A phenylalanine just after the N-terminal methionine marked one end of the site studied here, on the medium/long-chain acyl-CoA thioesterase YigI from Sphingobacteriales bacterium UPWRP_1. All structures and binding effects described were computed; none was measured.

Target sequence: MFELDDPFVAEKVAKMMRQNHFMHFIGFEVTKVAPGVVEGQLVLQNHHRQQNGYAHGGIMTTLCDTVAGFAAFTLIAPELHVVTAEIKVVYYRPAIADVLFAHGRVDKPGAKLHFCESEVFGWVNNQKKVFAKATATMIVV

Starting 69-residue minibinder: MVRLLYDLKAKVYPVVNDRDEEVIISVAEARAFLEEFRRLVEAGEAEDTYRDFLAFLGRRLAGRPWRPR

Modelled complex:
């Protein structure tokens, strides 16, 4: 019998986010969670931008990595954590938006390996514009 | 198939469909739906899986005013 443990999962994620100094520094906020799913947002600021005014590709990579890892984290025991074994990011288009949204999910869970997908997008003229997508392998440690 | 999320600030459950539209339900509503689903499982009318619960939830919310996220 499964349970609605999203509030417990939410507290686990919130605790991990409070301890993630890099995400706090860049201003990334997790907004929604479910087992195997994490959604978050980043209000773009000048310090996120590269020399042509687009959000830096490193920001896209960081967001893709973070939501994939937290998505995997939602599925493991609270005393365990994950590290990224590999991530591949494809940058579809220059990231021009007021807010970046990042969504991560576990496609294939496992005991040691979690195979994840993530994407970063924005809303431009009420249309979803995908800036980057990633696949990632997370290792439970 | 719908997804059941938990909103960390609002402390509610957005339910999101394949068209990226949502219906927001309270924690109390979500628990009531789960209890209703569990009675269906006990009656042999549903399988005891999260996937089947989400299918049930989508059916129960089909008549609600779905709004773009």
């Amino acid at each position: 019998m499964f349970e609605l443990d999203d509030p417990f999962v939410a507290e686990k994620v919130a605790k991990m986010m409070r301890q993630n100094h890099f995400m706090h520094f860049i201003g990334f906020e997790v907004t929604k969670v479910a087992p195997g799913v994490v959604e978050g947002q980043l209000v773009l600021q000048n310090h996120h931008r590269q020399q042509n005014g687009y959000a830096h590709g490193g920001i896209m990579t960081t967001l893709c990595d973070t939501v994939a890892g937290f998505a995997a984290f939602t599925l493991i025991a609270p005393e365990l954590h994950v590290v990224t074994a590999e991530i591949k990011v494809v940058y579809y288009r220059p990231a021009i938006a007021d807010v970046l949204f990042a969504h991560g999910r576990v496609d294939k869970p496992g005991a040691k390996l979690h195979f994840c997908e993530s994407e970063v997008f924005g809303w431009v003229n009420n249309q979803k514009k995908v800036f980057a997508k990633a696949t990632a392998t997370m290792i439970v440690v | 198939m719908v997804r059941l999320l938990y909103d960390l600030k609002a402390k509610v459950y957005p339910v999101v469909n394949d068209r990226d539209e949502e219906v927001i339900i309270s924690v109390a509503e979500a628990r009531a739906f789960l209890e209703e689903f569990r009675r269906l499982v006990e009656a042999g009318e549903a399988e005891d899986t999260y996937r089947d619960f989400l299918a049930f939830l989508g059916r129960r919310l089909a008549g609600r005013p779905w709004r773009p996220r």

The binder's two helices gathered around target F2, contacting it through L34, F37, Y50 and F53, while binder R38 and D48 hydrogen-bonded to the backbone of target F2 and M1, respectively. Binder Y6, in the first strand, and L8, in the following loop, formed backbone hydrogen bonds with target strand residues V33 and T31. Salt bridges joined binder D7 to target K32, and binder R3 and R69 to target E39. Each candidate carried replacements in the binder and was compared with the incumbent, the best design up to that point.

It would seem that L8V/Y13R left predicted affinity far lower. Binder L8 had rested against target A10, V30, T31 and V33, and Y13, in the second strand, against target D6. The candidate could not be placed reliably, so its contacts were unknown. Valine's shorter reach or the loss of the ring could have been responsible.

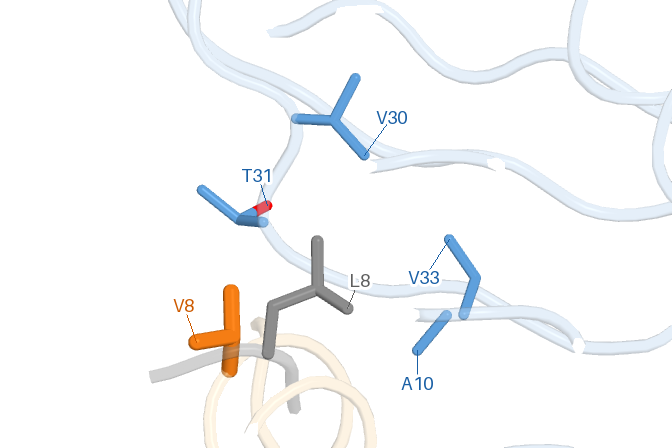
L8V laid onto the earlier pose beside target A10, V30, T31 and V33, with the old side chain gray, the new one orange and target residues blue. Throughout, dashed lines are the polar contacts of just the one model drawn; the description keeps to bonds found in a majority of the models.

D7L was flagged for a large predicted loss of affinity. The first-strand aspartate had lain against target K32 and paired with its charge, whereas the leucine variant had no dependable binding pose. Leucine cannot form a salt bridge, which suggested that a hydrophobic partner was insufficient here.

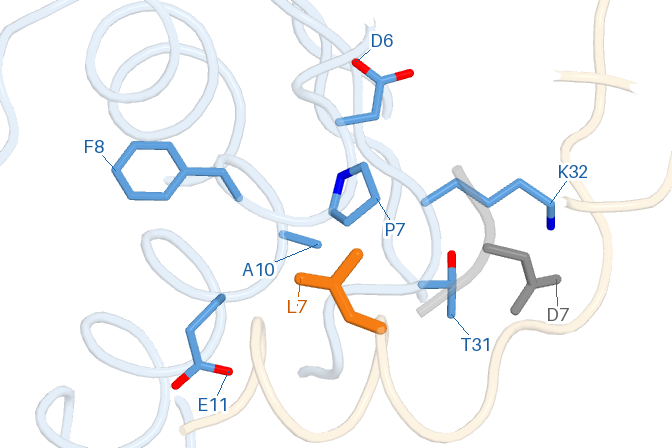
D7L laid onto the earlier pose, with target residues including T31 and K32.

In the presence of L5I, modelled binding appeared greatly diminished. Binder L5, in the first strand, had leaned on target K32; with isoleucine, the arrangement of the complex became uncertain. As the two side chains are isomers, the likely cause was shape, with branching next to the backbone fitting poorly.

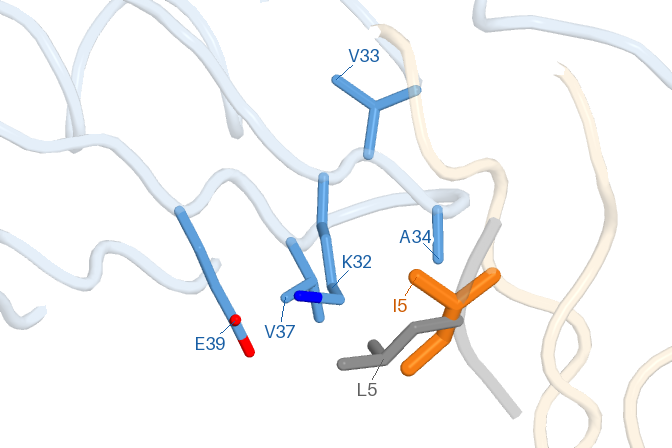
L5I with target K32, V33, A34, V37 and E39.

As far as predicted binding went, R3K was neutral. Lysine kept the positive charge in the first strand but made no persistent target contact, so arginine's salt bridge to target E39 was apparently dispensable. The starting design remained the incumbent.

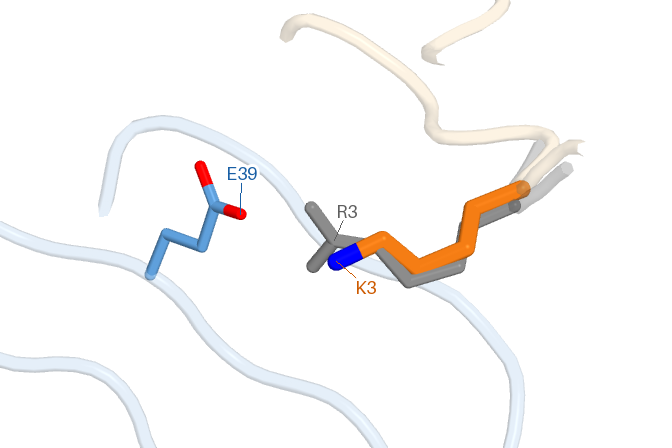
R3K with target E39.

The L4I/D48P variant was predicted to bind worse. In the first strand, isoleucine settled against target L4, which the leucine had only grazed. In the loop, proline still touched target M1 but lacked aspartate's hydrogen bond to its backbone, and the bond from binder R38 to target F2 also disappeared. These losses may have outweighed several new nonpolar contacts, although neither replacement was isolated.

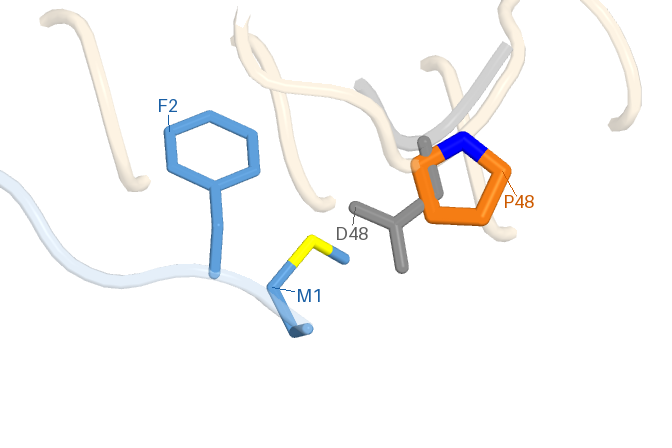
D48P with target M1 and F2.

F37Y seemed to leave computed affinity where it was. Both rings at this first-helix position lay against target F2, and binder F53 gained contact with target L4. The added hydroxyl was evidently tolerated without benefit, and it was not retained.

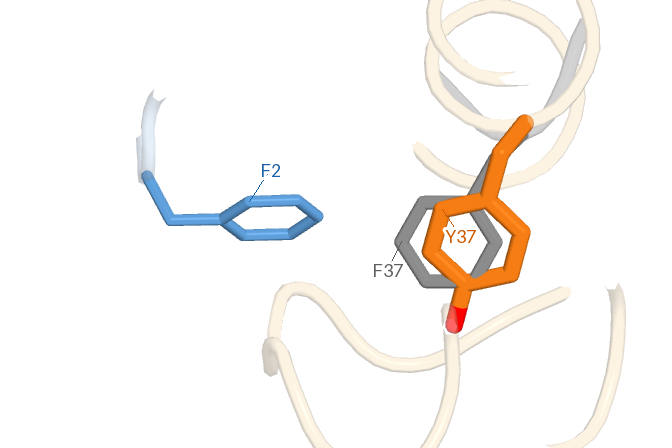
F37Y with target F2.

A55D registered a predicted gain in affinity and became the incumbent. Neither alanine nor aspartate at this second-helix position made steady contact with the target, so the contacts did not explain the gain. An effect on the helix or on overall charge was possible.

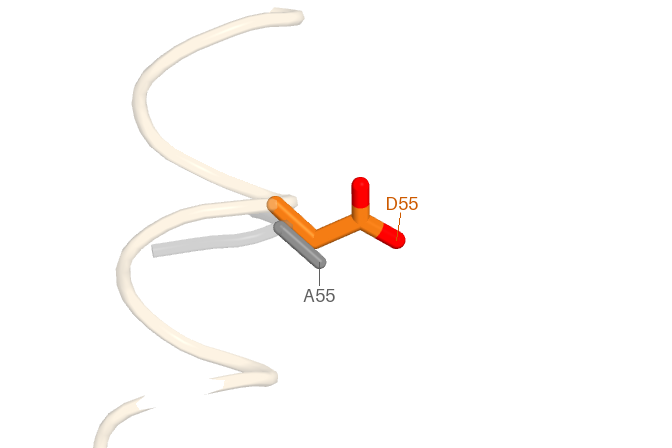
A55D, with no target residue close enough to draw.

With R19D added, predicted binding appeared much weaker. This loop position had no lasting target contact in either form, yet the interface rearranged. Binder P14 left target K32 and binder R69 lost its salt bridge to target E39, while binder L5 met target A34 and V37. The effect was presumably indirect, and added negative charge was not uniformly favorable.

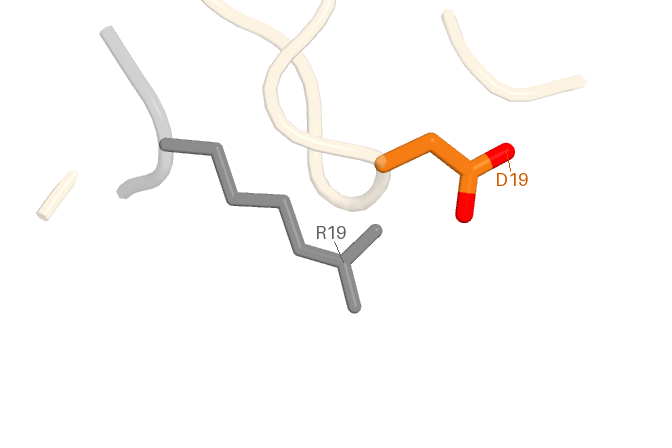
R19D, with the old binder laid onto the new pose and no target residue close enough to draw.

For modelled binding, R51E was beneficial, and it joined A55D in the incumbent. Both side chains at this second-helix position lacked stable target contacts. The candidate did recover the salt bridge from binder D7 to target K32 seen in the starting design, which may have contributed, although the link to position 51 was unclear.

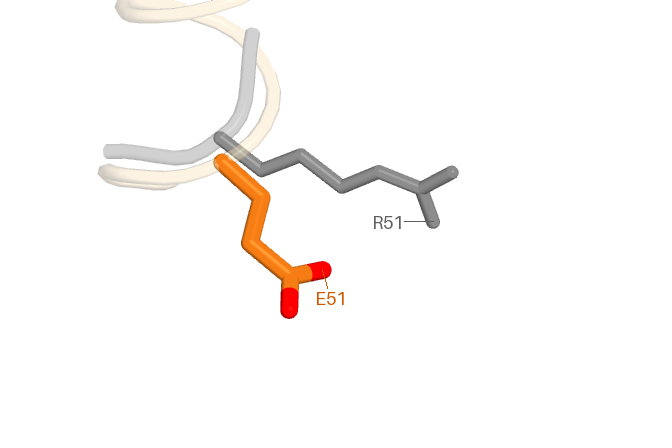
R51E, with no target residue close enough to draw.

The P14V variant was expected to bind about equally well and was not adopted. Valine in the second strand contacted target K32 as proline had, both offering nonpolar surface suited to lysine's hydrocarbon stem. The salt bridge from binder R3 to target E39 lapsed, again at no evident cost.

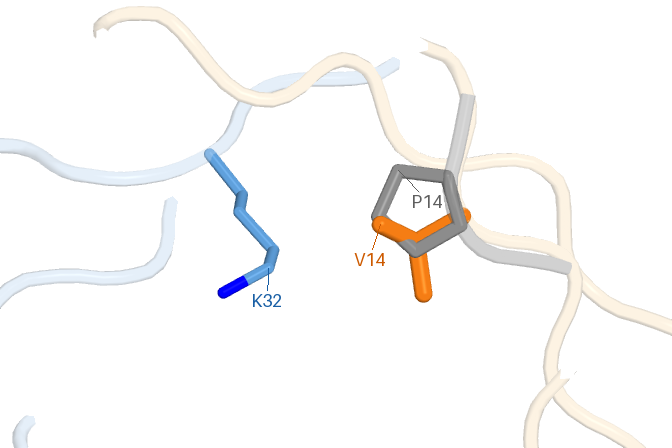
P14V with target K32.

It would seem that A43R left predicted affinity unchanged. Neither the small alanine nor the long, charged arginine engaged the target consistently from this first-helix position, and the incumbent stood.

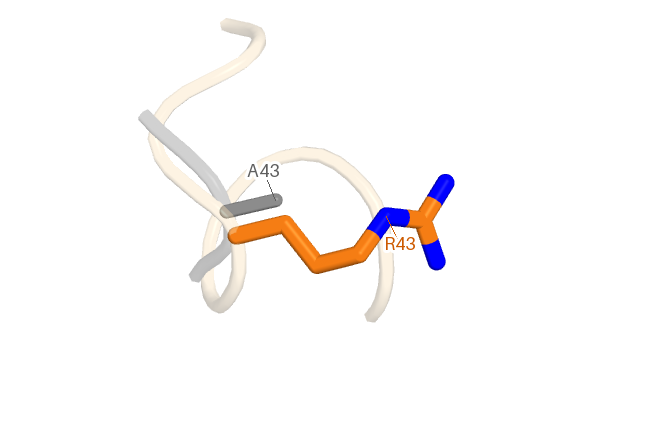
A43R, with no target residue close enough to draw.

R3L was flagged for a large computed loss of affinity. Leucine traded the salt bridge to target E39 for contact with target V37. Binder L5 also reached both of those residues, but binder D7 lost its salt bridge to target K32 and binder P14 lost contact with the same lysine. Since the E39 bridge had been dispensable, disruption around K32 was the likelier cause.

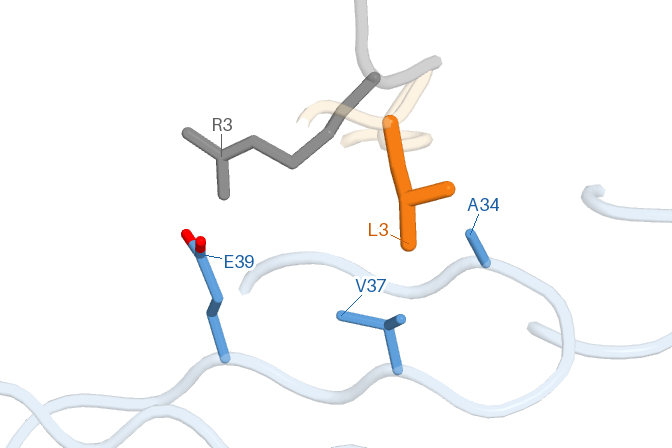
R3L with target A34, V37 and E39.

In the presence of M1G, modelled binding appeared unaffected. The binder's N-terminal residue held no steady target contact as methionine or glycine, so removing its side chain presumably cost the interface little. The incumbent kept methionine.

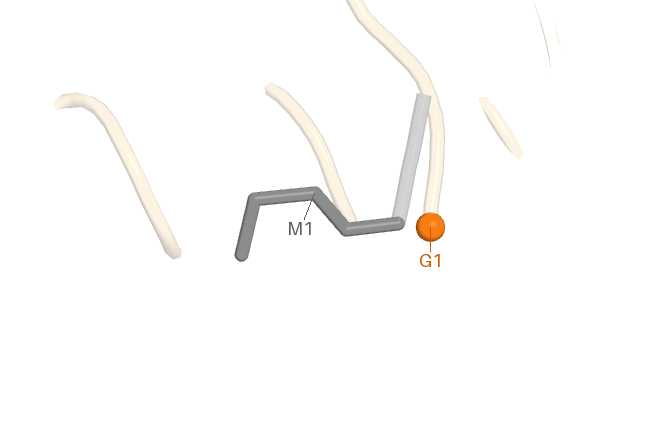
M1G in the binder, with no target residue close enough to draw.

As far as predicted binding went, L8Y was strongly detrimental. Tyrosine kept most of this loop position's contacts, reached target M17 and hydrogen-bonded to the backbone of target A10. However, the binder shifted: its Y6 lost target D6 and P7, and its R3 lost target E39. The ring was probably too large to fit in the original orientation.

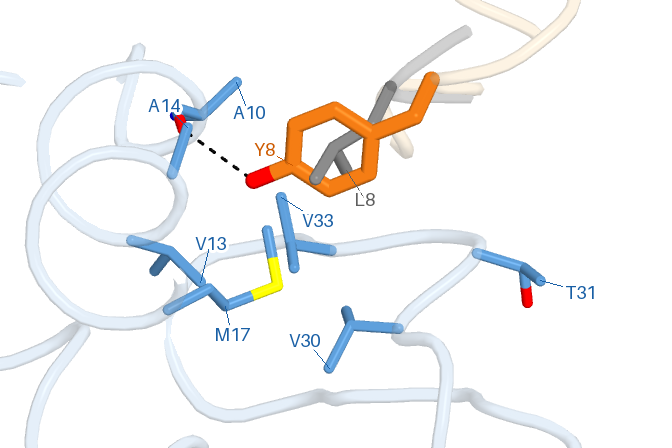
L8Y with target residues including A10, M17, V30, T31 and V33.

The R3L/P14V variant was predicted to bind better and became the incumbent. Binder L3 again gave up target E39 for V37, and binder L5 gained contact with E39. This time binder V14 stayed against target K32 and the salt bridge from binder D7 survived. On the same incumbent, R3L alone had been strongly unfavorable and P14V neutral, so the gain depended on the pair. Valine plausibly preserved the arrangement around K32 while leucine added hydrophobic contact.

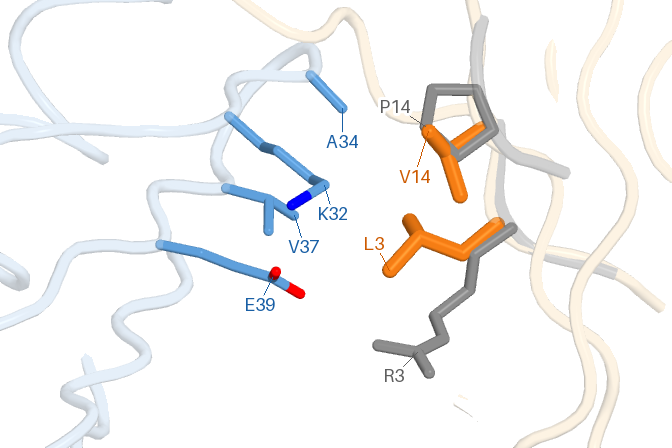
R3L/P14V with target K32, A34, V37 and E39.

L34F/F53H seemed to leave computed affinity far lower. In the first helix, phenylalanine lost leucine's contact with target F2 and lay against target L4 and D5. In the second, histidine still touched target F2 and L4, but with a more polar ring. Binder R31 gained a salt bridge to target D5, while binder Y6 lost target D6 and P7. The hydrophobic cluster around F2 had probably been weakened.

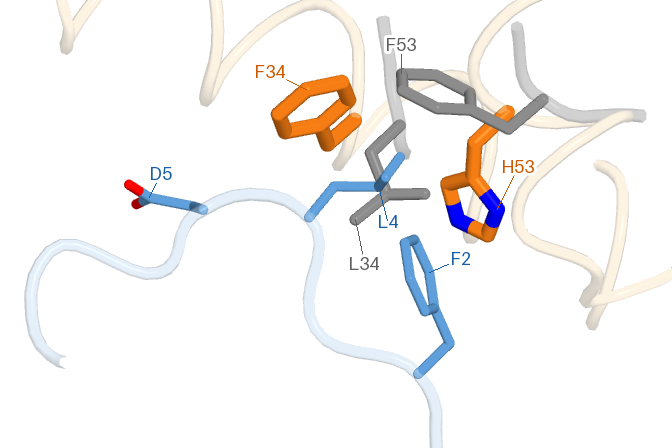
L34F/F53H with target F2, L4 and D5.

L34F alone registered a predicted loss of affinity. The ring kept contact with target F2 and L4 and added E3, but binder Y6 again lost target D6 and P7, and binder L5 exchanged target E39 for V37. Extra bulk may have displaced neighboring parts of the interface. The loss was smaller than for the preceding pair, suggesting that F53H had added to the penalty.

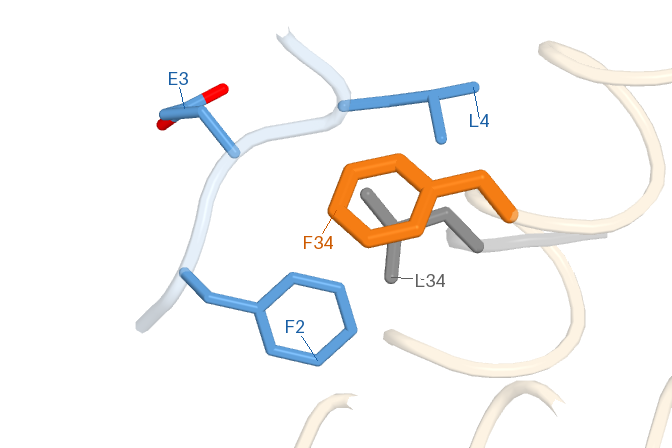
L34F with target F2, E3 and L4.

With Y6R/V41I, modelled binding appeared greatly diminished. Arginine kept the strand's backbone hydrogen bond to target V33 but lost tyrosine's contacts with target D6, P7 and A10. In the first helix, valine had only brushed target M1, and isoleucine made no sustained contact. Binder L8 also lost target K32, and binder Y50 lost target P35. Removal of the aromatic ring was a plausible cause, although the replacements were not separated.

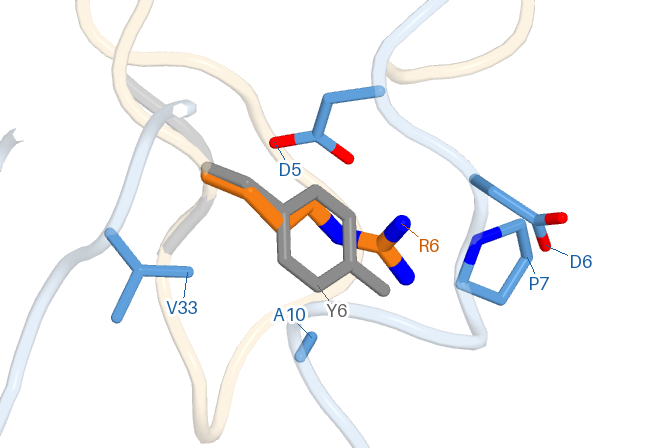
Y6R with target D5, D6, P7, A10 and V33.

The best design overall carried R3L/P14V/R51E/A55D. It had a confidently modelled interface and was predicted to bind far better than the starting design.

Final sequence: MVLLLYDLKAKVYVVVNDRDEEVIISVAEARAFLEEFRRLVEAGEAEDTYEDFLDFLGRRLAGRPWRPR

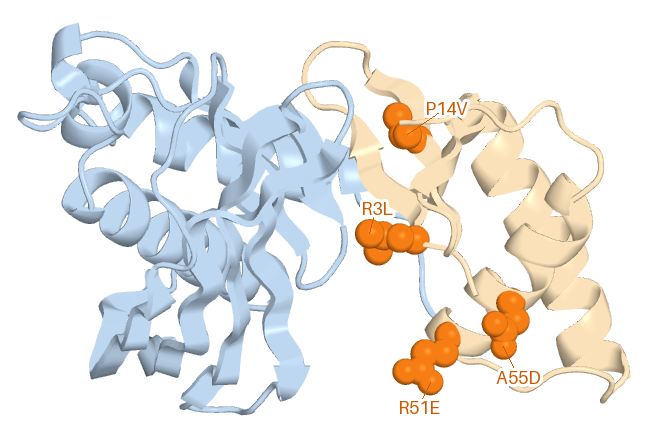
The final complex, with the target pale blue, the binder pale orange and side chains that differ from the start as orange spheres.

Taken together, the predictions favored a binder that held both the target's N-terminal loop and its strand around K32. Target F2 and L4 suited a hydrophobic cluster of binder L34, F37, Y50 and F53, with tyrosine tolerated at 37 and R38 and D48 hydrogen-bonding to the nearby target backbone. Along the strand, the favored arrangement kept backbone bonds to target T31 and V33, aromatic binder Y6 against the target helix, and leucine at binder position 8. Target K32 was best served by acidic binder D7 together with nonpolar L5 and V14. Leucine at binder position 3, against target V37, was favored only alongside V14. Acidic residues at binder positions 51 and 55 also helped in the predictions, without steady target contact.

The predictions argued against larger rings at binder positions 8 and 34, isoleucine at 5, leucine at 7 and aspartate at 19. New contacts generally did not compensate when those around target K32, or between binder Y6 and the target helix, were lost.